The binder covers a patch of β-strands and adjoining loops on a bacterial PEBP family protein, where hydrophobic side chains lie among glutamates and a lysine. The binder is a 124-residue nanobody. All structures and binding effects described here are computed predictions, and none has been measured.

Target sequence: MRLMTTALALILVPNGILLAETYDVDVWADNWFEMRVNGKQVAEDSVPITMERSFNAESFSFEAEKPFIIGVVAKDFKENDTGLEYIGTRRQQMGDGGVILQIRNASGKTVVVSNDLWQCQVIHTGPLDKSCENESNPVAGEVPCGFEASDEPDGWDMSGFDASDWAQASVYTAAEVDPKFGYDEIEWDVDAQLIWGPDLEQSNTVLCRLSVE

Starting binder: QVQLVESVGGLVQPGDSLRLSCAASGPRVDSYNMAWFRQVPGKEREFVSHIYSFGSTDYADSVEGRFTISRDSAKRTVYLQMNTLAPEDTAAYYCAATKIVPLDDNPEKYFDSWGQGTLVTVSS

Structure prediction before any mutation:
Amino acid sequence: MRLMTTALALILVPNGILLAETYDVDVWADNWFEMRVNGKQVAEDSVPITMERSFNAESFSFEAEKPFIIGVVAKDFKENDTGLEYIGTRRQQMGDGGVILQIRNASGKTVVVSNDLWQCQVIHTGPLDKSCENESNPVAGEVPCGFEASDEPDGWDMSGFDASDWAQASVYTAAEVDPKFGYDEIEWDVDAQLIWGPDLEQSNTVLCRLSVE
Amino acid sequence: QVQLVESVGGLVQPGDSLRLSCAASGPRVDSYNMAWFRQVPGKEREFVSHIYSFGSTDYADSVEGRFTISRDSAKRTVYLQMNTLAPEDTAAYYCAATKIVPLDDNPEKYFDSWGQGTLVTVSS
């Protein structure tokens, strides 16, 4: 009579002591960003989003244990809900967005880049009609200067969020974004790409998330 | 790496207030996250308060509501305003700095620059 005892050895590894790692981040945004890890802010653009030029690269570090969620809030400057800047002047225009980032692990290896694996949701779109840019007296919400806006969804920057109806990040070339200040000071990984919502000019606030496994 | 120098502490009575300062020098001081820790002799050093380079703050449960951390970037100085002091607050207080945002419950190990410490005594 053979007793078959399958001993399943459960190996418990203490969390946090051997798996937490420091990550080094470079970000450039037109015009502003905030980054969160598992819903906790780890960085904010050092230049406030204003009429002033707020093009600069940021470099910073955080520690985290995998897996974790990265959330990025990226904003293009706008004077009001039309999405326009320089309203009432000959420079009246829709601004362009764009954000690029790379993350290196403790050994200096690039392990995350901005690309089309990121899932993004636009929470401010304006103007809905690009001809709003040419209005002599643009009024937010009136044709052709309609807009759409929503709040950040609860928990979008945390694990367990259902992002199944979020789009992939749209990818743009440097020629399309025309990045300035700070961008040239960073040695971008060849795989790091400029990303935004579906339209550089009309998408004004973009939430982008990535799960790092 | 930054250099950190705490102000002189003091001897105070229960219920008094005291403000500590930490002068920071070195390259890119504004990009550092700053914290206060404290140590009672014979005990482990414990977290008191944290101010991130982006302005957000955190507090230990034992001091929340009584202590306030703040930063004056022009003076390169971090402050700890300690109100409603009690004998349990008697400790050596240390200023610390790091470029890392710690997401760990025990953040001490991520701080690589430390002041020499200053004694605060709250009499009984």

Numbering is sequential along each chain, with no antibody scheme, and residues belong to the binder unless marked as the target's. At the start, V101 in CDR3 pairs its backbone with target S61 and E63, flanked by the packing side chains of I100 and L103. In CDR2, F54 lies across target Q41, V42 and A43.

## Round 1: S56K, I100F, P102F, Y110F

With S56K, I100F, P102F and Y110F, predicted affinity for the target worsens. The variant has no reliable pose, so only the old contacts offer clues. I100 fits against target T22, F62 and E63, where a ring may be too bulky, and Y110F removes the hydroxyl that can bond to target E63. The starting design remains the parent, meaning the best so far.

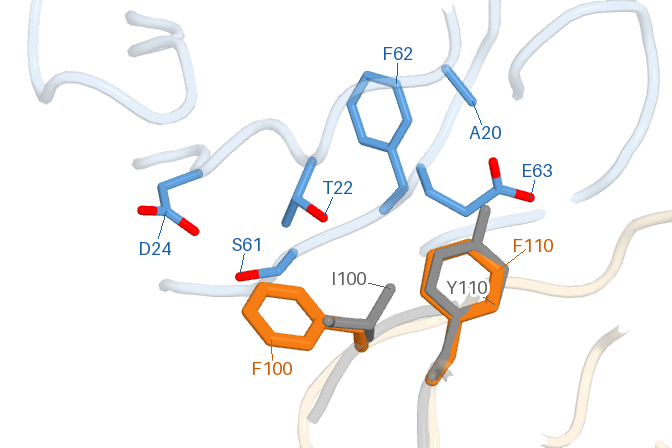
I100F and Y110F overlaid on the parent's pose by target T22, F62 and E63, with old side chains gray, new ones orange and target residues blue. Here and below, any dashes link polar atoms that lie close in one sampled model; the discussion ignores those that don't recur across predictions.

## Round 2: F54H, S56H, D104E, Y110M

Together, F54H, S56H, D104E and Y110M are predicted to be detrimental to binding. No dependable complex emerges. Histidine may cover target Q41 to A43 less well than the more hydrophobic F54, but its effect is not isolated. The parent stands.

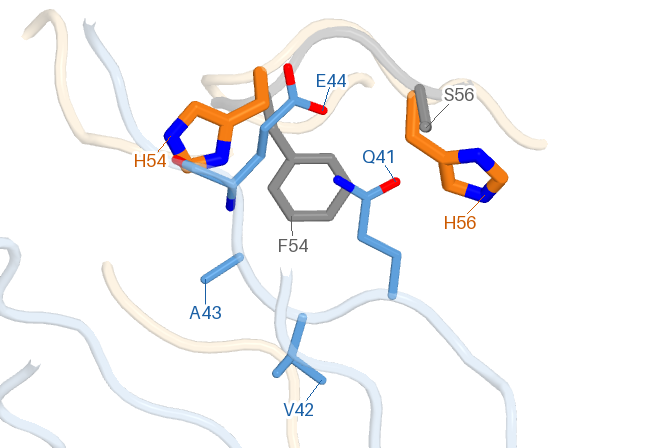
F54H and S56H overlaid on the parent's pose by target Q41 to E44.

## Round 3: Y52L

Compared with the parent, Y52L produces tighter predicted binding. This CDR2 tyrosine hydrogen-bonds to target K40, whereas leucine only grazes target Q41, and the P102 backbone also loses its bond to that lysine. These losses do not explain the gain, though a smaller residue may let the loop settle more comfortably. Y52L is carried forward.

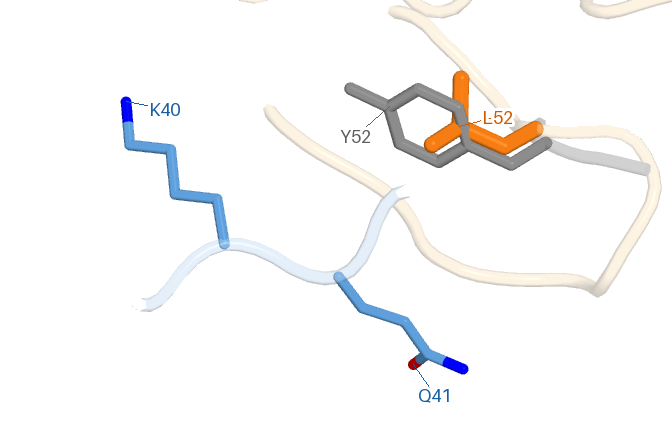
Y52L beside target K40 and Q41.

## Round 4: P102L, L103I, P107N

With P102L, L103I and P107N in CDR3, predicted affinity improves greatly. L102 rests against target E63, which proline hardly reaches. I103 keeps leucine's contacts with target V37, K40 and V42, adds target A64 and pairs its backbone with that of target E63. Neighbouring D104 now engages target A64 and E65, while position 107 makes no lasting contact either way.

Removing proline's ring constraint may let the loop follow the target strand more closely, although no edit can be credited alone. All three enter the parent.

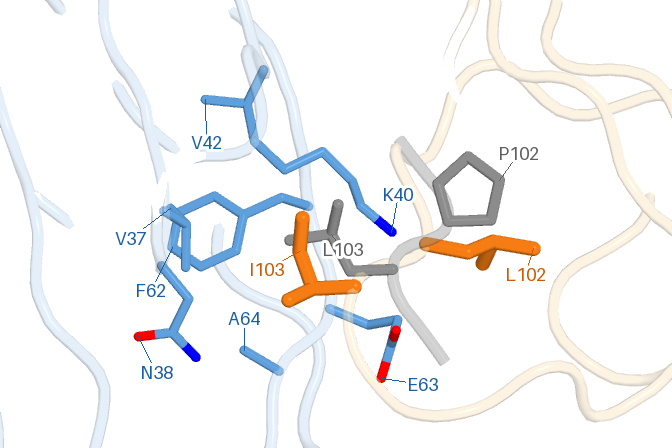
L103I and P102L among target V37, K40, V42, E63 and A64.

## Round 5: H50D, I100P, D104R, D105H

Applied to this parent, H50D, I100P, D104R and D105H are predicted to be highly detrimental to binding. The variant cannot be placed with confidence. Proline may distort the backbone next to the V101 strand pairing, and arginine may not fit where D104 meets target A64 and E65, despite its complementary charge. None is kept.

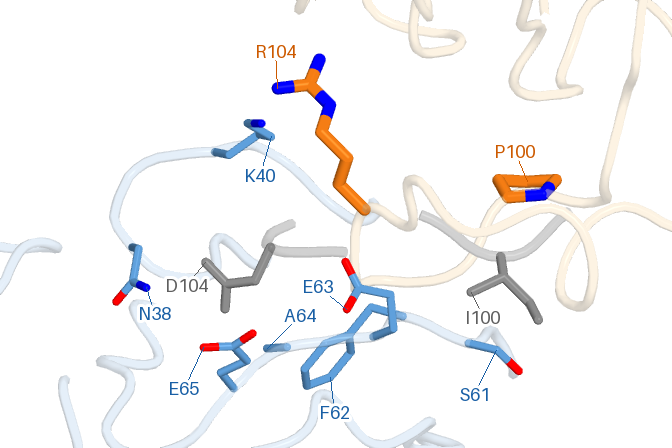
D104R and I100P overlaid on the parent's pose along target S61 to E65.

## Round 6: D104I

D104I produces much looser predicted binding than the parent and is dropped. Isoleucine still touches target A64 and E65, but the hydrogen bonds from this position to target E63 and the target E65 backbone disappear. I103 also loses its backbone pairing. A polar side chain at 104 seems to hold this stretch in register.

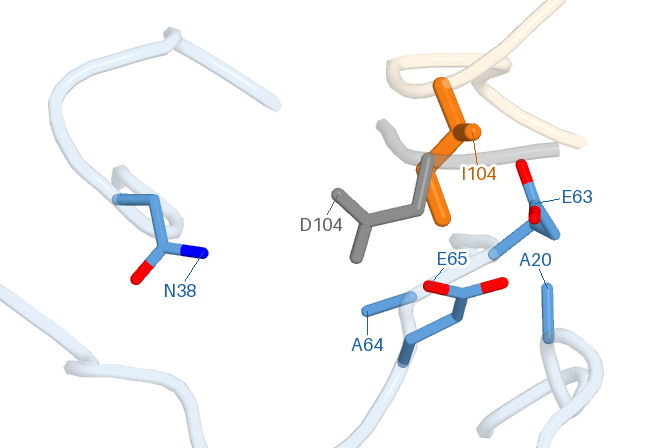
D104I beside target E63, A64 and E65.

## Round 7: S56R, I103Y, D104L

With S56R, I103Y and D104L, predicted affinity worsens sharply. The pose is uncertain, but tyrosine may overfill the space I103 occupies between target V37, V42 and A64, and leucine cannot supply aspartate's side-chain hydrogen bond. The parent is unchanged.

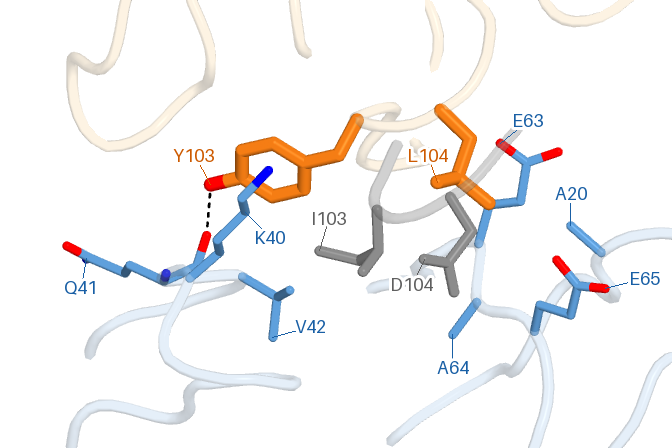
I103Y and D104L near target K40, V42 and E63 to E65.

## Round 8: R28N, D30N, L52G, N106F

As a set, R28N, D30N, L52G and N106F are predicted to benefit binding. Glycine gives up the contact that L52 makes with target K40 in this parent, while D58 gains a salt bridge to that lysine and F106 brushes it. D105 picks up packing against target E63 as I100 loses it. CDR1 positions 28 and 30 have no steady contact before or after.

Clearing position 52 plausibly makes room for the salt bridge, though this is not tested alone. All four edits are carried forward.

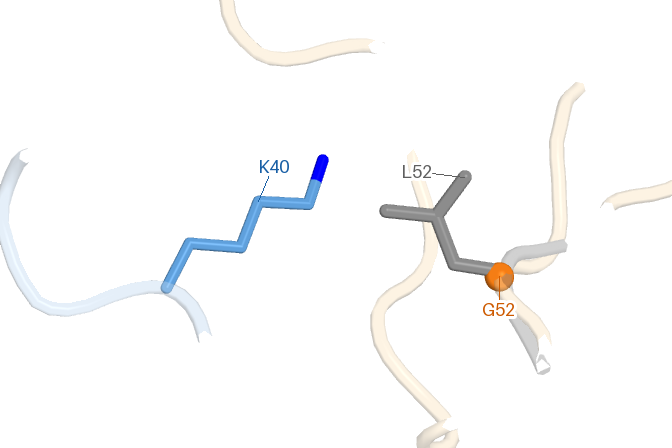
L52G beside target K40.

## Round 9: L102W

Against the new parent, L102W produces far looser predicted binding and is discarded. Leucine lies against target E63 while its backbone bonds to target K40. Tryptophan yields no trustworthy pose, suggesting that indole is too large for this central position.

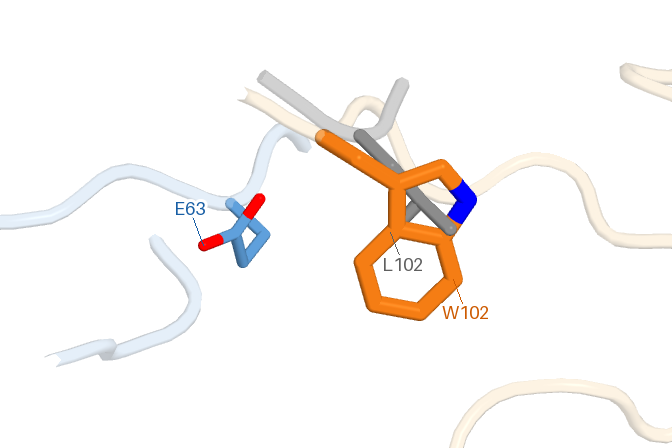
L102W overlaid on the parent's pose by target E63.

## Round 10: F54T, V101L, L102N

With F54T, V101L and L102N, predicted affinity falls steeply. No clear binding mode remains. The edits remove the ring covering target Q41 to E44, a strand-favoring valine over target V42 and F62, and leucine's hydrophobic surface, and any of these could matter. The parent stays.

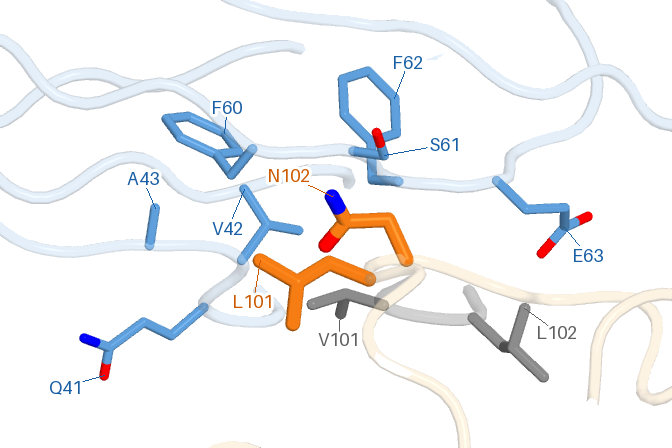
V101L and L102N overlaid on the parent's pose by target V42 and S61 to E63.

## Round 11: D104N

D104N is predicted to be about neutral for binding. Asparagine preserves aspartate's packing and hydrogen bonds while removing a negative charge near target E63 and E65. Shape and hydrogen bonding therefore appear to matter more here than charge. The parent keeps D104.

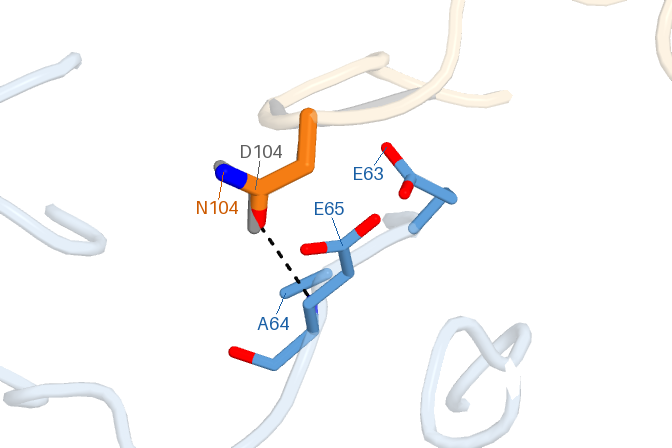
D104N beside target E63, A64 and E65.

## Round 12: L102K, D105Y, F106Y, Y110T

L102K, D105Y, F106Y and Y110T produce much looser modelled binding and are not kept. In the parent, L102, D105 and Y110 all press against target E63. The variant has no credible pose, so any attraction from the new lysine presumably fails to offset disturbed packing.

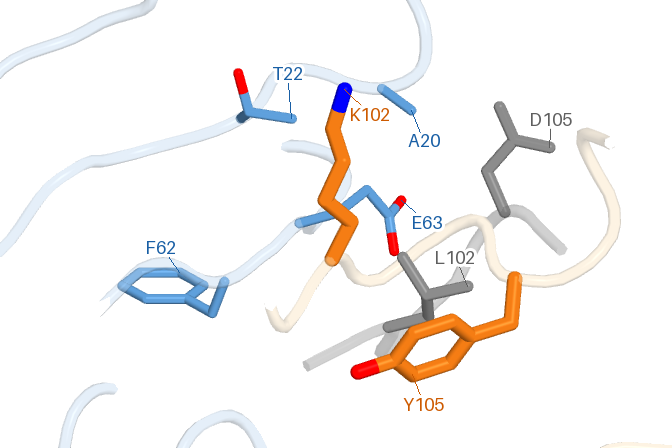
L102K and D105Y overlaid on the parent's pose by target A20, T22 and E63.

## Round 13: L102I

With L102I, predicted affinity is roughly maintained. Isoleucine only skims target E63, the backbone bond to target K40 goes, and D105 no longer packs against target E63. Those contacts seem dispensable when a similar aliphatic residue fills the position. L102 stays.

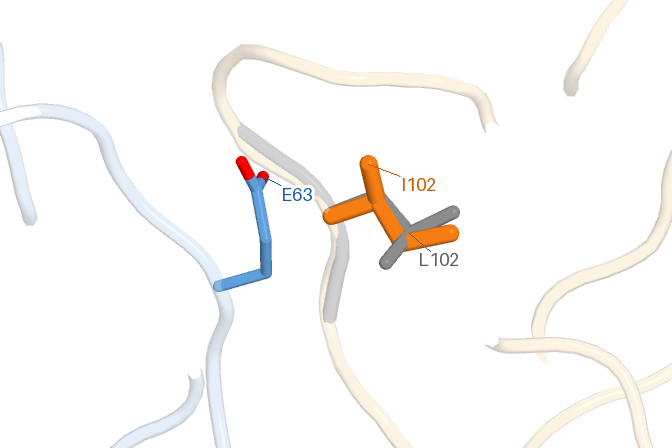
L102I beside target E63.

## Round 14: L102V, I103V, D105Y

L102V, I103V and D105Y are expected to be very harmful to binding. The complex is poorly defined. The valines may be too short, particularly where I103 reaches target V37 and V42, or tyrosine may crowd the D105 site by target A20 and E63. The parent is retained.

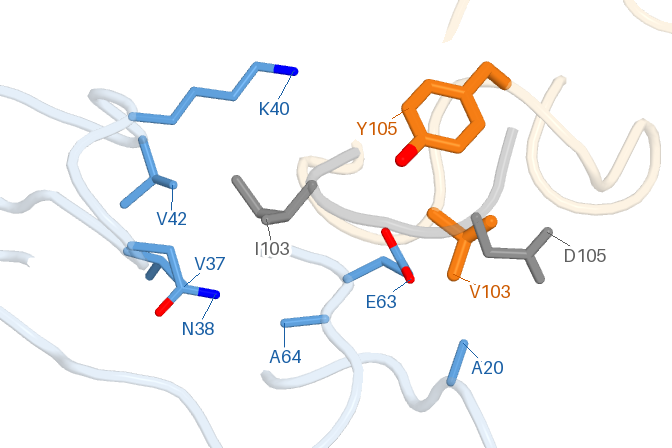
I103V and D105Y overlaid on the parent's pose by target A20, V37, V42 and E63.

## Round 15: F54T

F54T alone produces far looser predicted binding than the parent. Phenylalanine spans target Q41, V42, A43 and E44, whereas threonine makes only glancing contact with target Q41. This strand apparently needs a broad hydrophobic cover, and the same loss could account for round 10. F54 stays.

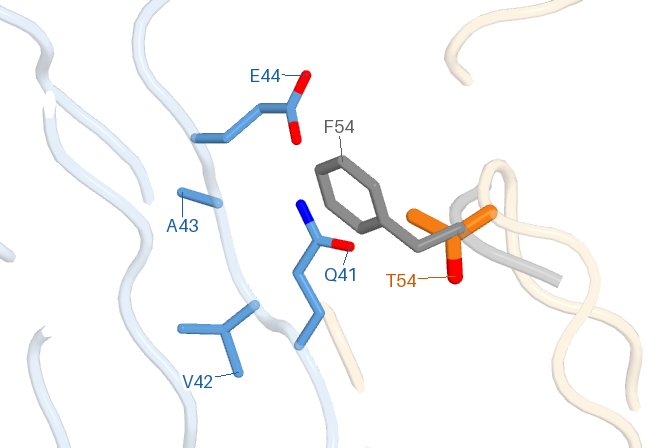
F54T beside target Q41 to E44.

## Round 16: I100G, L102Y, Y110A

With I100G, L102Y and Y110A, computed affinity worsens greatly. There is no convincing pose. Truncating I100 and Y110 removes side chains that together cover target T22 and S61 to E63, and tyrosine at 102 may add crowding. The edits are dropped.

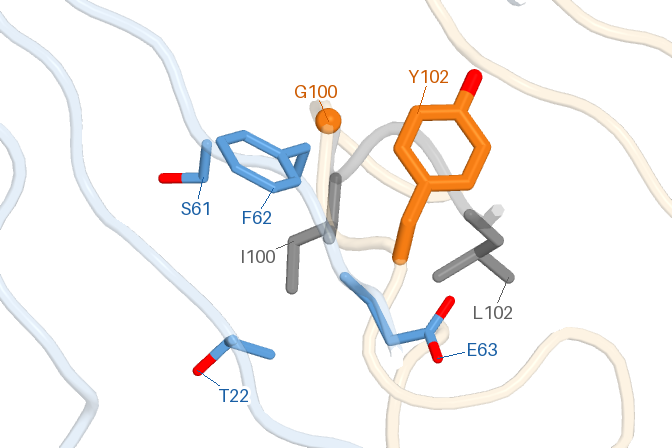
L102Y and I100G overlaid on the parent's pose by target T22 and S61 to E63.

## Round 17: V101T, D104L, Y110F

V101T, D104L and Y110F are predicted to be strongly detrimental to binding. T101 retains valine's contacts, though it brings a hydroxyl to hydrophobic target V42 and F62. L104 loses hold of target A64 and E65, and F110 of target T22. The loss at 104 recalls round 6, but the other edits may contribute. None is adopted.

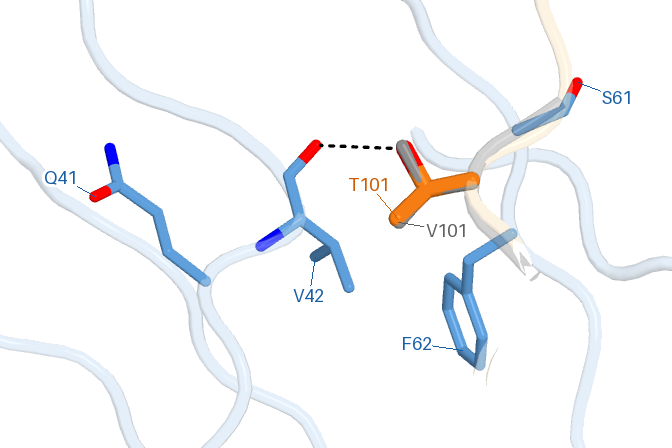
V101T among target Q41, V42, S61 and F62.

## Round 18: F54L, S56G, L102F

F54L, S56G and L102F produce much looser predicted binding, so the parent stands. L54 reaches target Q41 and V42 but no longer A43 or E44, and glycine removes the hydrogen bond and packing between S56 and target K40. F102 keeps leucine's contacts, which points toward the CDR2 edits, although packing also shifts at I100 and D105.

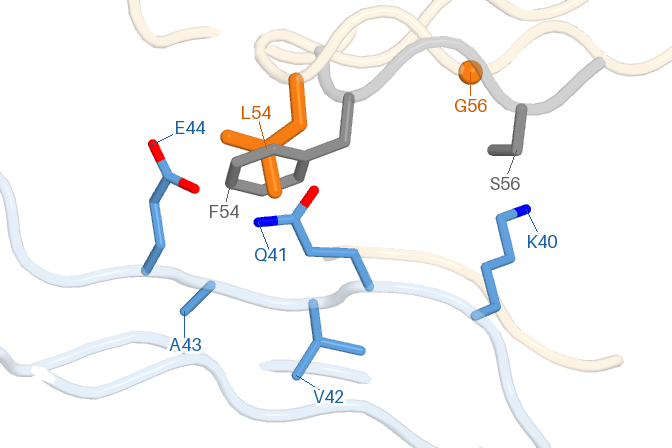
F54L and S56G along target K40 to E44.

## The resulting design

The best design comes from round 8 and is predicted to bind far better than the start, with a confidently modelled interface. It carries R28N, D30N, Y52G, P102L, L103I, N106F and P107N.

Final binder: QVQLVESVGGLVQPGDSLRLSCAASGPNVNSYNMAWFRQVPGKEREFVSHIGSFGSTDYADSVEGRFTISRDSAKRTVYLQMNTLAPEDTAAYYCAATKIVLIDDFNEKYFDSWGQGTLVTVSS

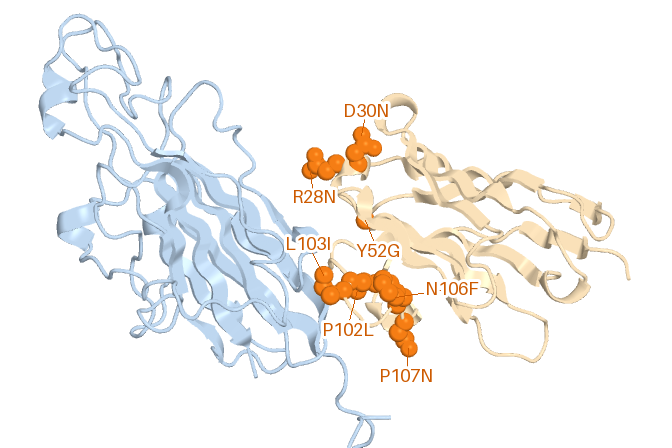
The final complex, with the target pale blue, the binder pale orange and side chains that differ from the start as orange spheres.

## What this target wants

The predictions favor a CDR3 that pairs its backbone with target S61 and E63 through V101 and I103, with aliphatic side chains from 100 to 103. Leucine or isoleucine suits 102, and aspartate or asparagine at 104 bonds to the target E65 backbone. D105 and Y110 complete the packing around target E63, though neither is tested alone. In CDR2, the favored arrangement has F54 across target Q41 to E44, a small residue at 52, and polar S56 and acidic D58 meeting target K40.

The clearest things to avoid are tryptophan at 102, a hydrophobic residue at 104 and loss of the ring at 54. Despite the target's glutamates, every variant that adds lysine or arginine is also predicted to bind worse, although each carries other edits too.